The binder covers a patch of helices and loops on a ribosomal L7Ae/L30e/S12e/Gadd45 family protein from a Candidatus Woesearchaeota archaeon. The helices present mostly polar and charged side chains, while one loop offers a pair of arginines followed by a largely hydrophobic stretch. The binder is an antibody Fv, numbered sequentially along each chain. Its residues are marked heavy or light, and all others belong to the target.

Target sequence: MAKPSDESGEIKKLLDAGKLVVGTDRTMKHLKNGSAKKVFLSKNVSQETHADVERYARLGGVDVVHAQLTSDEFGALCRRPFGISVLSVAKE

Starting design: VH: EVQLVESGGGLIQPGGSLRLSCVVSGFTSSQYADSWIRQAPGKGLEWVSVISHYGSTNYADSVKGRFTISRDSSQNTLYLQMNSLRAEDTAVYYCARLSEYSQAWGQGTLVTVSS VL: DIQMTQSPSPLSASVGDRVTITCQASQDISYNLNWYQQKPGKAPKLLIHDADMLQAGVPSRFSGSGSGTDFTFTISSLQPEDIATYYCQQFDIGTLTFGGGTKVEIK

Here is the predicted structure of the unmutated complex.
């Protein structure tokens, strides 16, 4: 059985290419103005943030991935010393 | 409300050692980092060190090898061990707790390195 | 270390003026830049995170823009309480380097 896709590899590739949007505030800005393409939520994202992201993503037809990685692991991947709850990709 | 209080500053001669403490009180999310930032009298802000939520550390080049950041989360206390002190280390030292959205800063403690 | 160059310093302006402060990074830091206000005798206060994200409770006359290497901080209409020193700070590669600061004075 194929395992779910490894989002850590996808996230690292996007980060190295300079295409990853890091953080909840900027992601929400992009979701609200229709410029988000895909969103990654950390495994432990808060219910409030989860609900906000899902609401705007559904309105805009944006893919939302519920990652296997925690906010600590998102932070570490993005070289942040604190946890990061949300990552995204902007439309080209 | 998160509050940070620094202590341990004072007058020390060059070559000496000093340990700063920062006691954090109030509610903090579990995914924060802690940092030391200093400001020499009449000068700008200079980042000193950071310890991540998961315990990895980083330092400014000017203090690497001489200063060590650590914390005791059970006491909610951040430390900065300063060894081989130099005159240019004279500054007010602030501690700060950092998260994705917000920051809390202490009021600072003065370290003076002079003979 | 990434070098952060801030200008002008100092800056004199009149109440009501539009004030612009720039910050240049020695390498591409994307939008990984914060802006702080520091009043005499006080700890710095974060105003803008991630280049253009205004902190809660910060007046809307403050704004930020830019990405890559060139960043701008703007006060749309300078107020007397805005007398302070302003700093940029990068956080791109695990270090937290500050710019040299811009002291804003009323004149």
């Amino acid at each position: 059985m194929a395992k779910p896709s490894d989002e850590s590899g996808e996230i690292k590739k996007l980060l190295d290419a300079g295409k990853l949007v890091v953080g909840t505030d900027r992601t929400m800005k992009h979701l609200k103005n229709g410029s988000a393409k895909k969103v990654f939520l950390s495994k432990n994202v808060s219910q409030e943030t989860h609900a906000d992201v899902e609401r705007y993503a559904r309105l805009g037809g944006v893919d939302v991935v519920h990652a296997q990685l925690t906010s600590d692991e998102f932070g570490a991947l993005c070289r942040r010393p604190f946890g990061i709850s949300v990552l995204s990709v902007a439309k080209e | 409300e998160v509050q940070l209080v620094e202590s341990g500053g004072g007058l020390i001669q060059p070559g000496g050692s000093l340990r700063l403490s920062c006691v954090v009180s109030g509610f903090t999310s579990s995914q924060y980092a802690d940092s030391w930032i200093r400001q020499a009298p009449g000068k700008g802000l200079e980042w000193v060190s950071v310890i991540s939520h998961y315990g990895s550390t980083n330092y400014a080049d000017s203090v690497k090898g001489r200063f060590t950041i650590s914390r005791d989360s059970s006491q909610n206390t951040l430390y900065l061990q300063m060894n081989s002190l130099r005159a240019e280390d004279t500054a007010v030292y602030y501690c700060a707790r950092l998260s994705e959205y917000s920051q809390a800063w202490g009021q600072g403690t003065l370290v003076t390195v002079s003979s | 270390d990434i070098q952060m160059t801030q200008s002008p310093s100092p800056l004199s302006a009149s109440v009501g003026d539009r004030v612009t402060i720039t910050c240049q990074a020695s390498q591409d830091i994307s939008y990984n830049l914060n802006w702080y206000q520091q009043k005499p005798g006080k700890a710095p206060k974060l105003l803008i995170h991630d280049a253009d994200m205004l902190q809660a409770g910060v007046p809307s006359r403050f704004s930020g823009s830019g990405s890559g290497t060139d960043f701008t901080f703007t006060i749309s209409s300078l107020q007397p309480e805005d007398i302070a020193t302003y700093y940029c700070q990068q956080f791109d590669i695990g270090t937290l380097t500050f710019g040299g600061g811009t002291k804003v004075e009323i004149k």

Each candidate makes its swaps on the template, the best design so far. The structures and effects on binding described here are a prediction model's presumably sensible guesses, and none has been measured.

## Candidate 1

Light D50→Y with light D92→L ranks far worse than the starting design. In CDR-L2, the tyrosine keeps the backbone hydrogen bond to R26, but nearby light M53 stops packing against that arginine. The leucine in CDR-L3 only grazes R79 and R80. Both swaps remove negative charge near target arginines, which may explain the drop, though the ring's bulk could also matter.

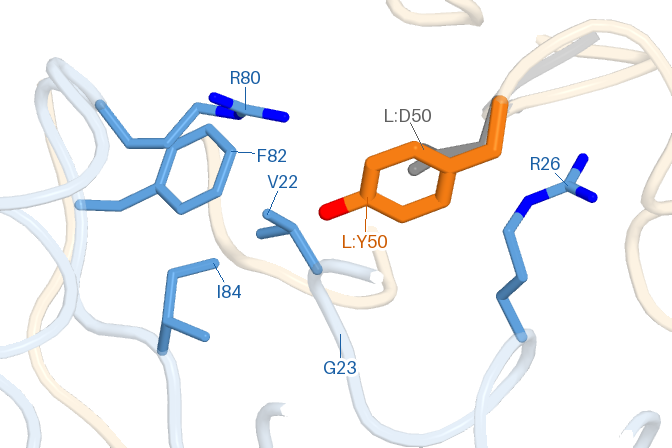
Light D50→Y is shown near target R26, R80 and F82, with the old side chain gray, the new one orange and target residues blue. These views use one predicted model apiece and draw its polar contacts as dashes; the text counts only contacts that most of the models share.

## Candidate 2

Heavy Q31→L and heavy L98→F are predicted to be harmless but bring no gain, so the template stays. In CDR-H1, leucine trades a hydrogen bond to S71 for packing against S71 and G83, keeping the backbone bond to G83. In CDR-H3, phenylalanine reaches P81 as well as F82. The added nonpolar contact may simply offset the lost polar one.

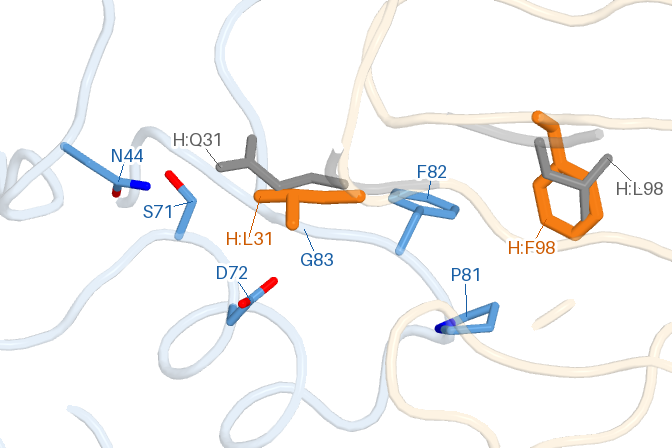
Heavy Q31→L and heavy L98→F are shown with target S71, P81, F82 and G83.

## Candidate 3

With heavy S99→L and light Y31→Q, predicted affinity is about the same. Heavy position 99 only brushes F82 either way. In CDR-L1, glutamine gives up the tyrosine's hydrogen bond to the V22 backbone and most of its contact with R26. Those contacts may be dispensable, or a new salt bridge from light D92 to R79 may compensate.

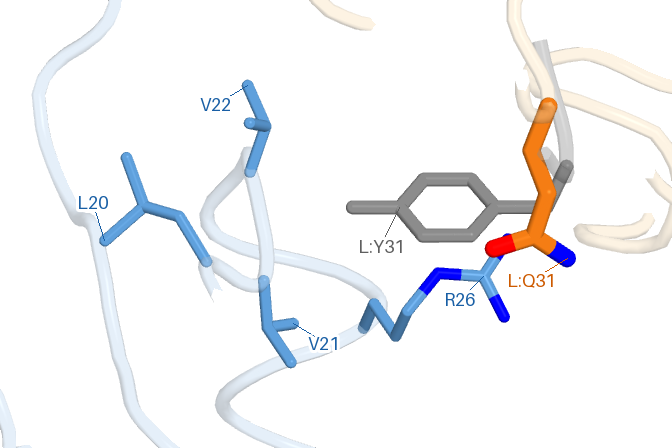
Light Y31→Q is shown beside target V22 and R26.

## Candidate 4

The design carrying heavy E100→A and light M53→L is expected to be a much weaker binder. The CDR-H3 glutamate hydrogen-bonds to the T24 side chain and the backbones of T24 and S85, while resting against F82 and I84. Alanine keeps only the F82 contact. In CDR-L2, leucine still meets D25 and R26 but misses K29. Losing the glutamate's network is the likelier cause, although the swaps are not tested separately.

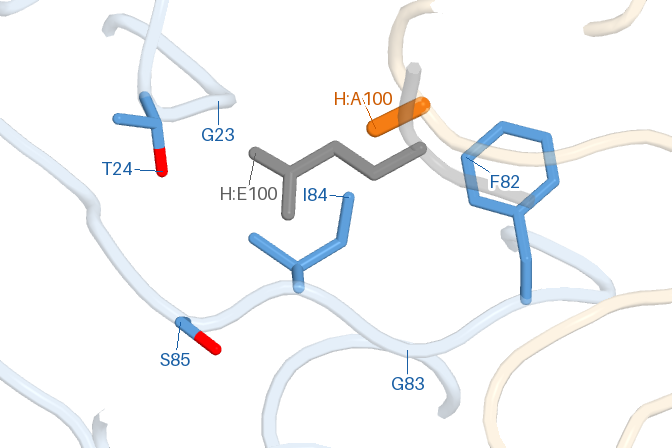
Heavy E100→A is shown among target T24, F82, I84 and S85.

## Candidate 5

Heavy Y32→F plus light Y31→G ranks about level with the template. Heavy position 32 stays at the fringe of F82, while glycine drops the light tyrosine's contacts with V22 and R26. Heavy Y54 also loses its packing against A76. Together with candidate 3, this suggests that light Y31 contributes less than its contacts imply.

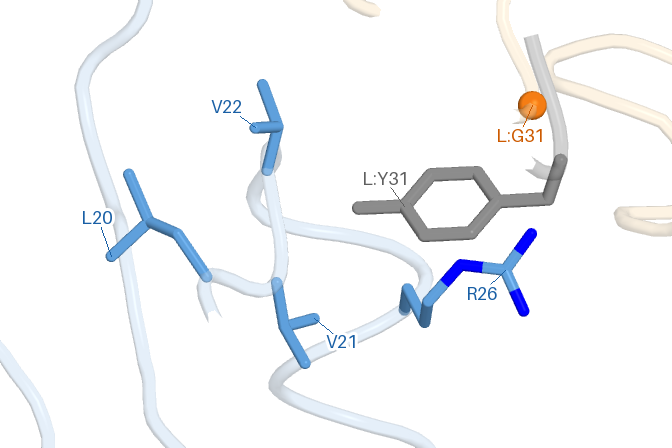
Light Y31→G is shown with target L20, V21, V22 and R26.

## Candidate 6

Heavy S52→N and light D92→S leave predicted affinity essentially unchanged. In CDR-H2, asparagine lies against P81 as serine does, and heavy H53 picks up packing on that proline as heavy V50 loses it. Light position 92 remains peripheral. Its charge seems expendable here, which points toward the tyrosine as the trouble in candidate 1.

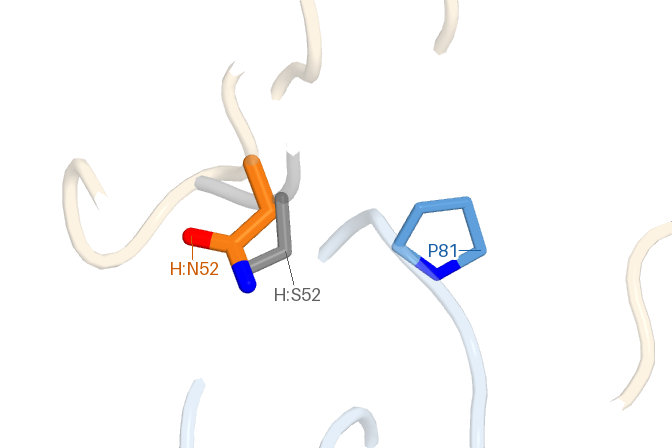
Heavy S52→N is shown next to target P81.

## Candidate 7

The pairing of heavy Q31→N and heavy A33→T underperforms in silico. Asparagine still hydrogen-bonds to S71, but the backbone bond to G83 disappears. Threonine adds a bond to the P81 backbone, yet heavy V50 and heavy S52 lose their packing on that proline, and heavy H53 loses its bond to D72. Despite some new packing elsewhere, the branched side chain may unsettle the fit around P81.

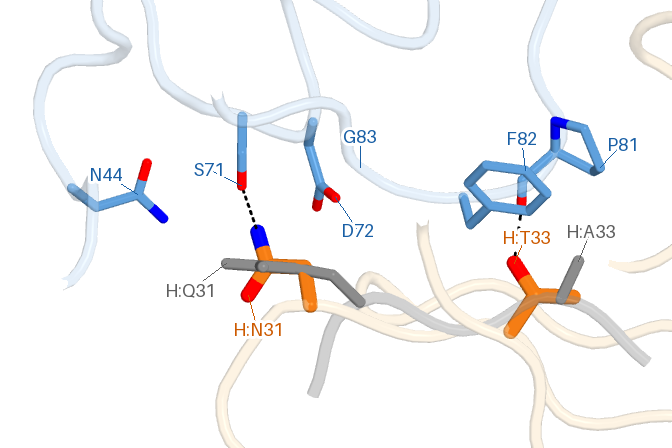
Heavy Q31→N and heavy A33→T are shown with target S71, D72, P81 and G83.

## Candidate 8

Light F91→E and light G94→F, both in CDR-L3, are predicted to be harmless. The glutamate replaces packing on R80 with a backbone hydrogen bond and touches F82. The new phenylalanine meets P81 and bonds backbone to backbone with R79. Elsewhere, light D50 gains a salt bridge to R26, but hydrogen bonds from heavy Q31 to S71 and light Y31 to V22 vanish. Gains and losses appear to cancel.

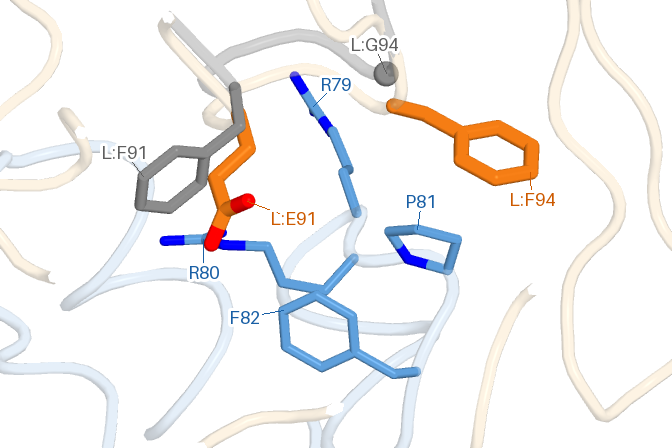
Light F91→E and light G94→F are shown along target R79, R80, P81 and F82.

## Candidate 9

Predicted affinity is lower with heavy Y32→T and heavy E100→S. Heavy position 32 has little contact before or after. Serine retains packing on F82 but none of the glutamate's hydrogen bonds, and neighbouring heavy Y101 loses its hold on T24. Polarity alone seems insufficient at heavy position 100, probably because serine lacks both reach and charge.

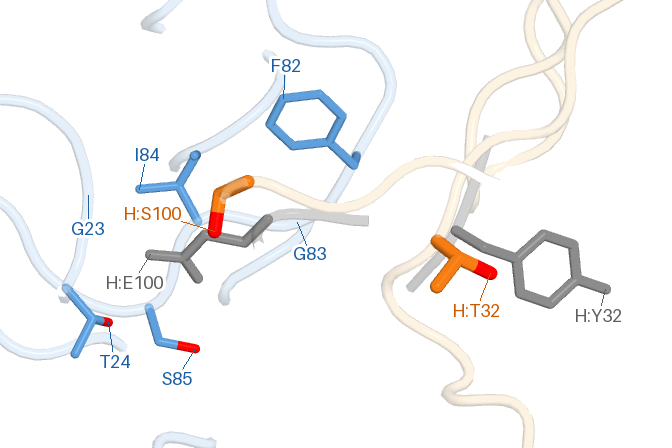
Heavy E100→S and heavy Y32→T are shown with target T24, F82, I84 and S85.

## Candidate 10

Heavy L98→M with light I93→G ranks neither better nor worse. Methionine only skims F82, where leucine packs against it, and glycine brings light position 93 into faint contact with R79. Since phenylalanine is also tolerated, heavy position 98 appears to accept several hydrophobic shapes.

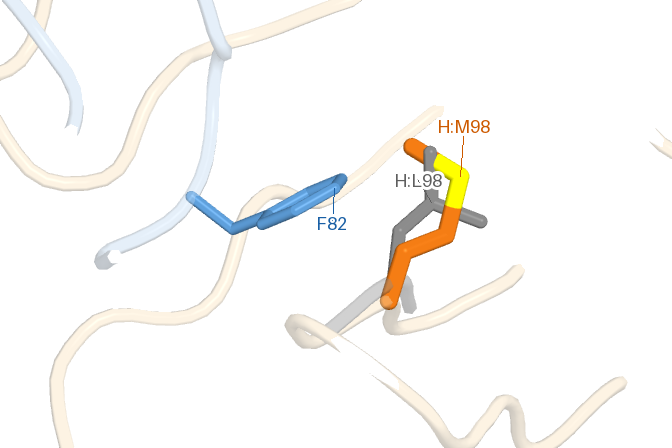
Heavy L98→M is shown beside target F82.

## Candidate 11

Heavy E100→L and light A51→L are predicted to be very harmful together. Light position 51 remains at the edge of R26. Heavy L100 touches F82, but its side chain cannot hydrogen-bond to T24 or S85. Heavy Y101 gains bonds to the backbones of T24 and D25, while heavy H53 loses its bond to D72. Hydrophobic bulk looks like a poor substitute for a carboxylate facing polar backbone groups.

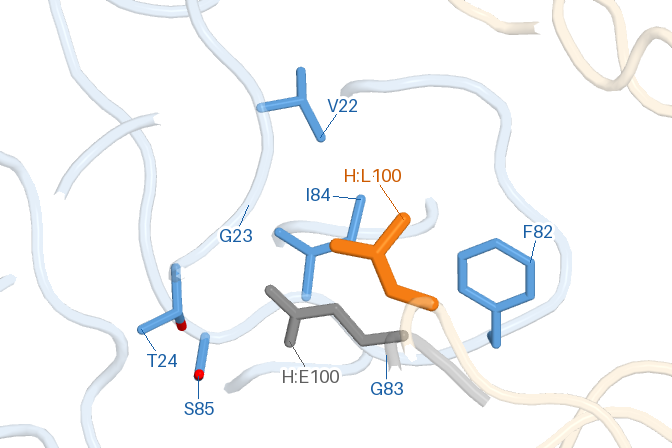
Heavy E100→L is shown among target T24, F82, I84 and S85.

## Candidate 12

Heavy Q31→D with light M53→F is expected to give a stronger binder, and this design becomes the template. Aspartate preserves the hydrogen bonds to S71 and G83 and adds packing on G83. Phenylalanine covers D25, R26 and K29 as methionine does, perhaps fitting their aliphatic portions better with its flat, rigid ring. The gain comes despite lost bonds from heavy E100 to S85 and light Y31 to V22, and either swap could be responsible.

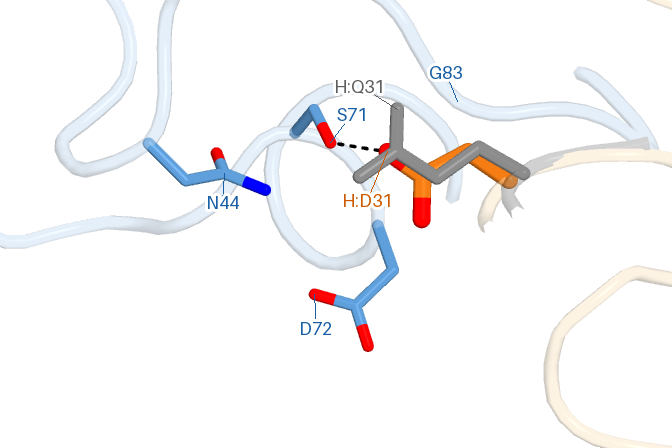
Heavy Q31→D is shown with target N44, S71, D72 and G83.

## Candidate 13

Heavy D31→H and light N32→D perform about as well as the new template in silico, and are not kept. Histidine exchanges the S71 hydrogen bond for bonds to N44 and D72, retaining the backbone link to G83. In CDR-L1, aspartate turns a hydrogen bond with R80 into a salt bridge. Charge pairing need not pay, since both partners must shed some water.

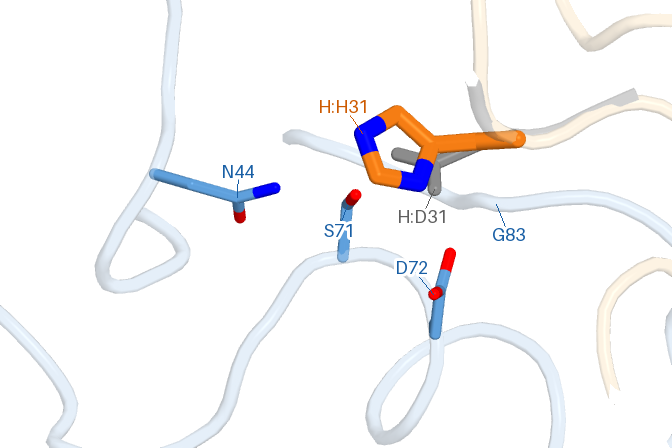
Heavy D31→H is shown with target N44, S71, D72 and G83.

## Candidate 14

Heavy E100→W combined with light D52→Q ranks far worse. The variant cannot be placed reliably on the target, so its new contacts are unknown. The swaps remove the glutamate that bonds to T24 and the aspartate that forms salt bridges with R26 and K29. Both losses plausibly hurt, and tryptophan may also be too large for the site.

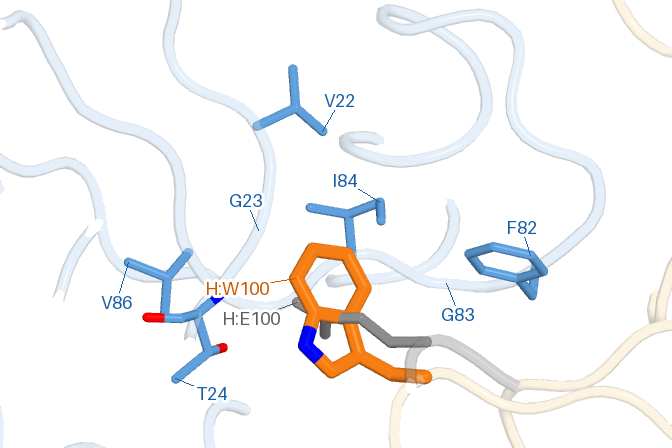
Heavy E100→W is shown near target T24, F82 and I84, with the variant laid onto the template's pose.

## Candidate 15

The design with heavy H53→S and light I93→G outperforms the template in silico and replaces it. The histidine packs against D72 and F82 and bonds backbone to backbone with P81. Serine keeps that bond and adds hydrogen bonds to D72 and the P81 backbone, suggesting that a small hydroxyl suits this polar spot. The glycine only grazes R79 and brings no evident gain in candidate 10, so serine is the likelier contributor, though it is never tested alone.

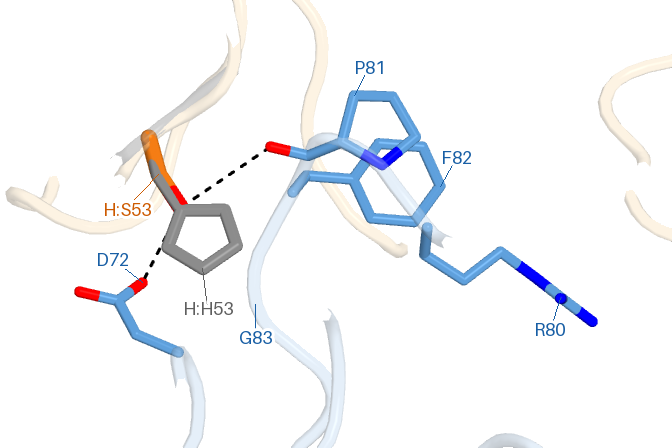
Heavy H53→S is shown with target D72, P81 and F82.

## Candidate 16

Heavy S30→R and light F91→E make little difference to predicted affinity, and the template stands. Neither residue at heavy position 30 engages the target steadily. The glutamate replaces aromatic packing on R80 with a salt bridge and a backbone hydrogen bond, and also meets F82. As in candidate 8, a ring and an acid seem to be comparable partners for this arginine.

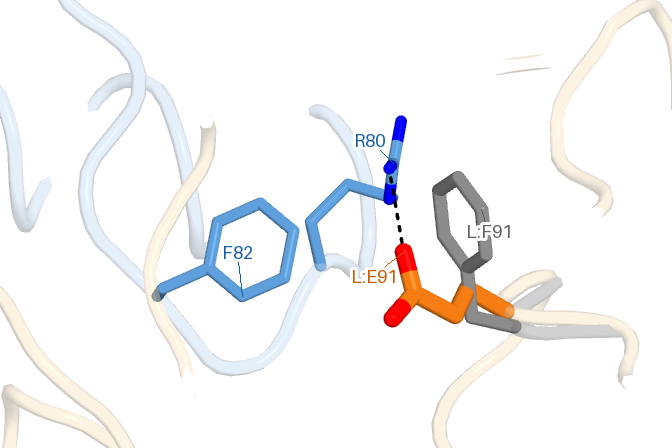
Light F91→E is shown beside target R80 and F82.

## Candidate 17

Heavy S52→N with light F53→M is predicted to be harmful. Asparagine maintains the P81 contact, while the restored methionine touches D25 and R26 but no longer K29. A new hydrogen bond from heavy E100 to S85 does not rescue the design. Because the same asparagine is tolerated in candidate 6, losing the ring is the more probable cause, which also fits candidate 12.

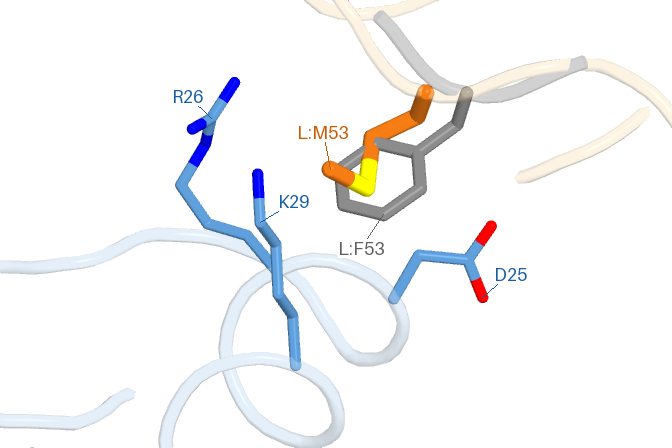
Light F53→M is shown against target D25, R26 and K29.

## Candidate 18

Heavy Y32→E and heavy Y54→S rank about the same as the template and are not carried forward. Glutamate loses the tyrosine's faint contact with P81 and F82. Serine gives up packing on A76 and a hydrogen bond to the R80 backbone, and merely brushes D72. The contacts do not explain why these losses cost so little.

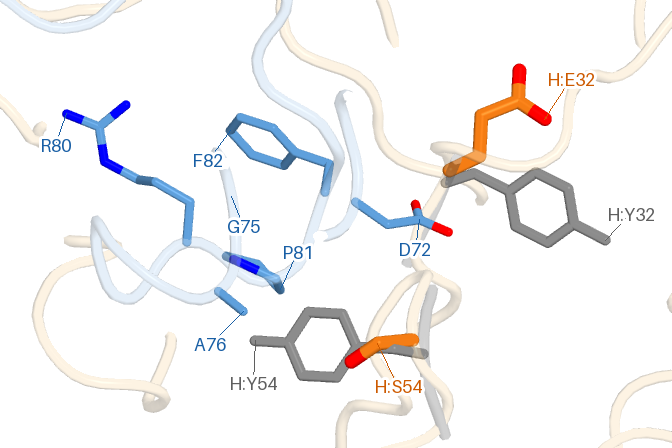
Heavy Y54→S and heavy Y32→E are shown with target D72, A76, R80, P81 and F82.

## The final design

The best design is candidate 15, which ranks far better than the start. It carries heavy Q31→D, heavy H53→S, light M53→F and light I93→G, and its interface is predicted with confidence.

Final design: VH: EVQLVESGGGLIQPGGSLRLSCVVSGFTSSDYADSWIRQAPGKGLEWVSVISSYGSTNYADSVKGRFTISRDSSQNTLYLQMNSLRAEDTAVYYCARLSEYSQAWGQGTLVTVSS VL: DIQMTQSPSPLSASVGDRVTITCQASQDISYNLNWYQQKPGKAPKLLIHDADFLQAGVPSRFSGSGSGTDFTFTISSLQPEDIATYYCQQFDGGTLTFGGGTKVEIK

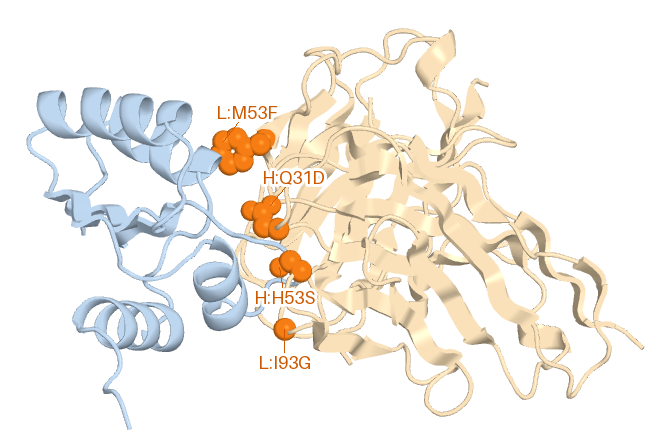
The whole final complex is shown with the target pale blue, the binder pale orange and the side chains that differ from the start as orange spheres.

## What this target wants

Above all, the predictions favor glutamate at heavy position 100, where it bonds to T24 and S85 while lying against F82 and I84. Every candidate that replaces it ranks worse, whether the substitute is small, polar or bulky, although each also carries a second swap.

Against D25, R26 and K29, they favor an aromatic ring at light position 53, supported by aspartates at light positions 50 and 52. Around P81 and D72, they favor compact residues: alanine at heavy position 33 and a hydrogen-bonding serine at heavy position 53. Heavy position 31 accepts varied side chains, and all the tolerated ones preserve the backbone bond to G83.

There appears to be more freedom at heavy positions 32, 54 and 98 and light positions 31 and 91, and extra salt bridges to R80 bring no clear predicted gain. The swaps to avoid are those that remove heavy E100, strip acids or the ring from CDR-L2, or crowd the fit around P81.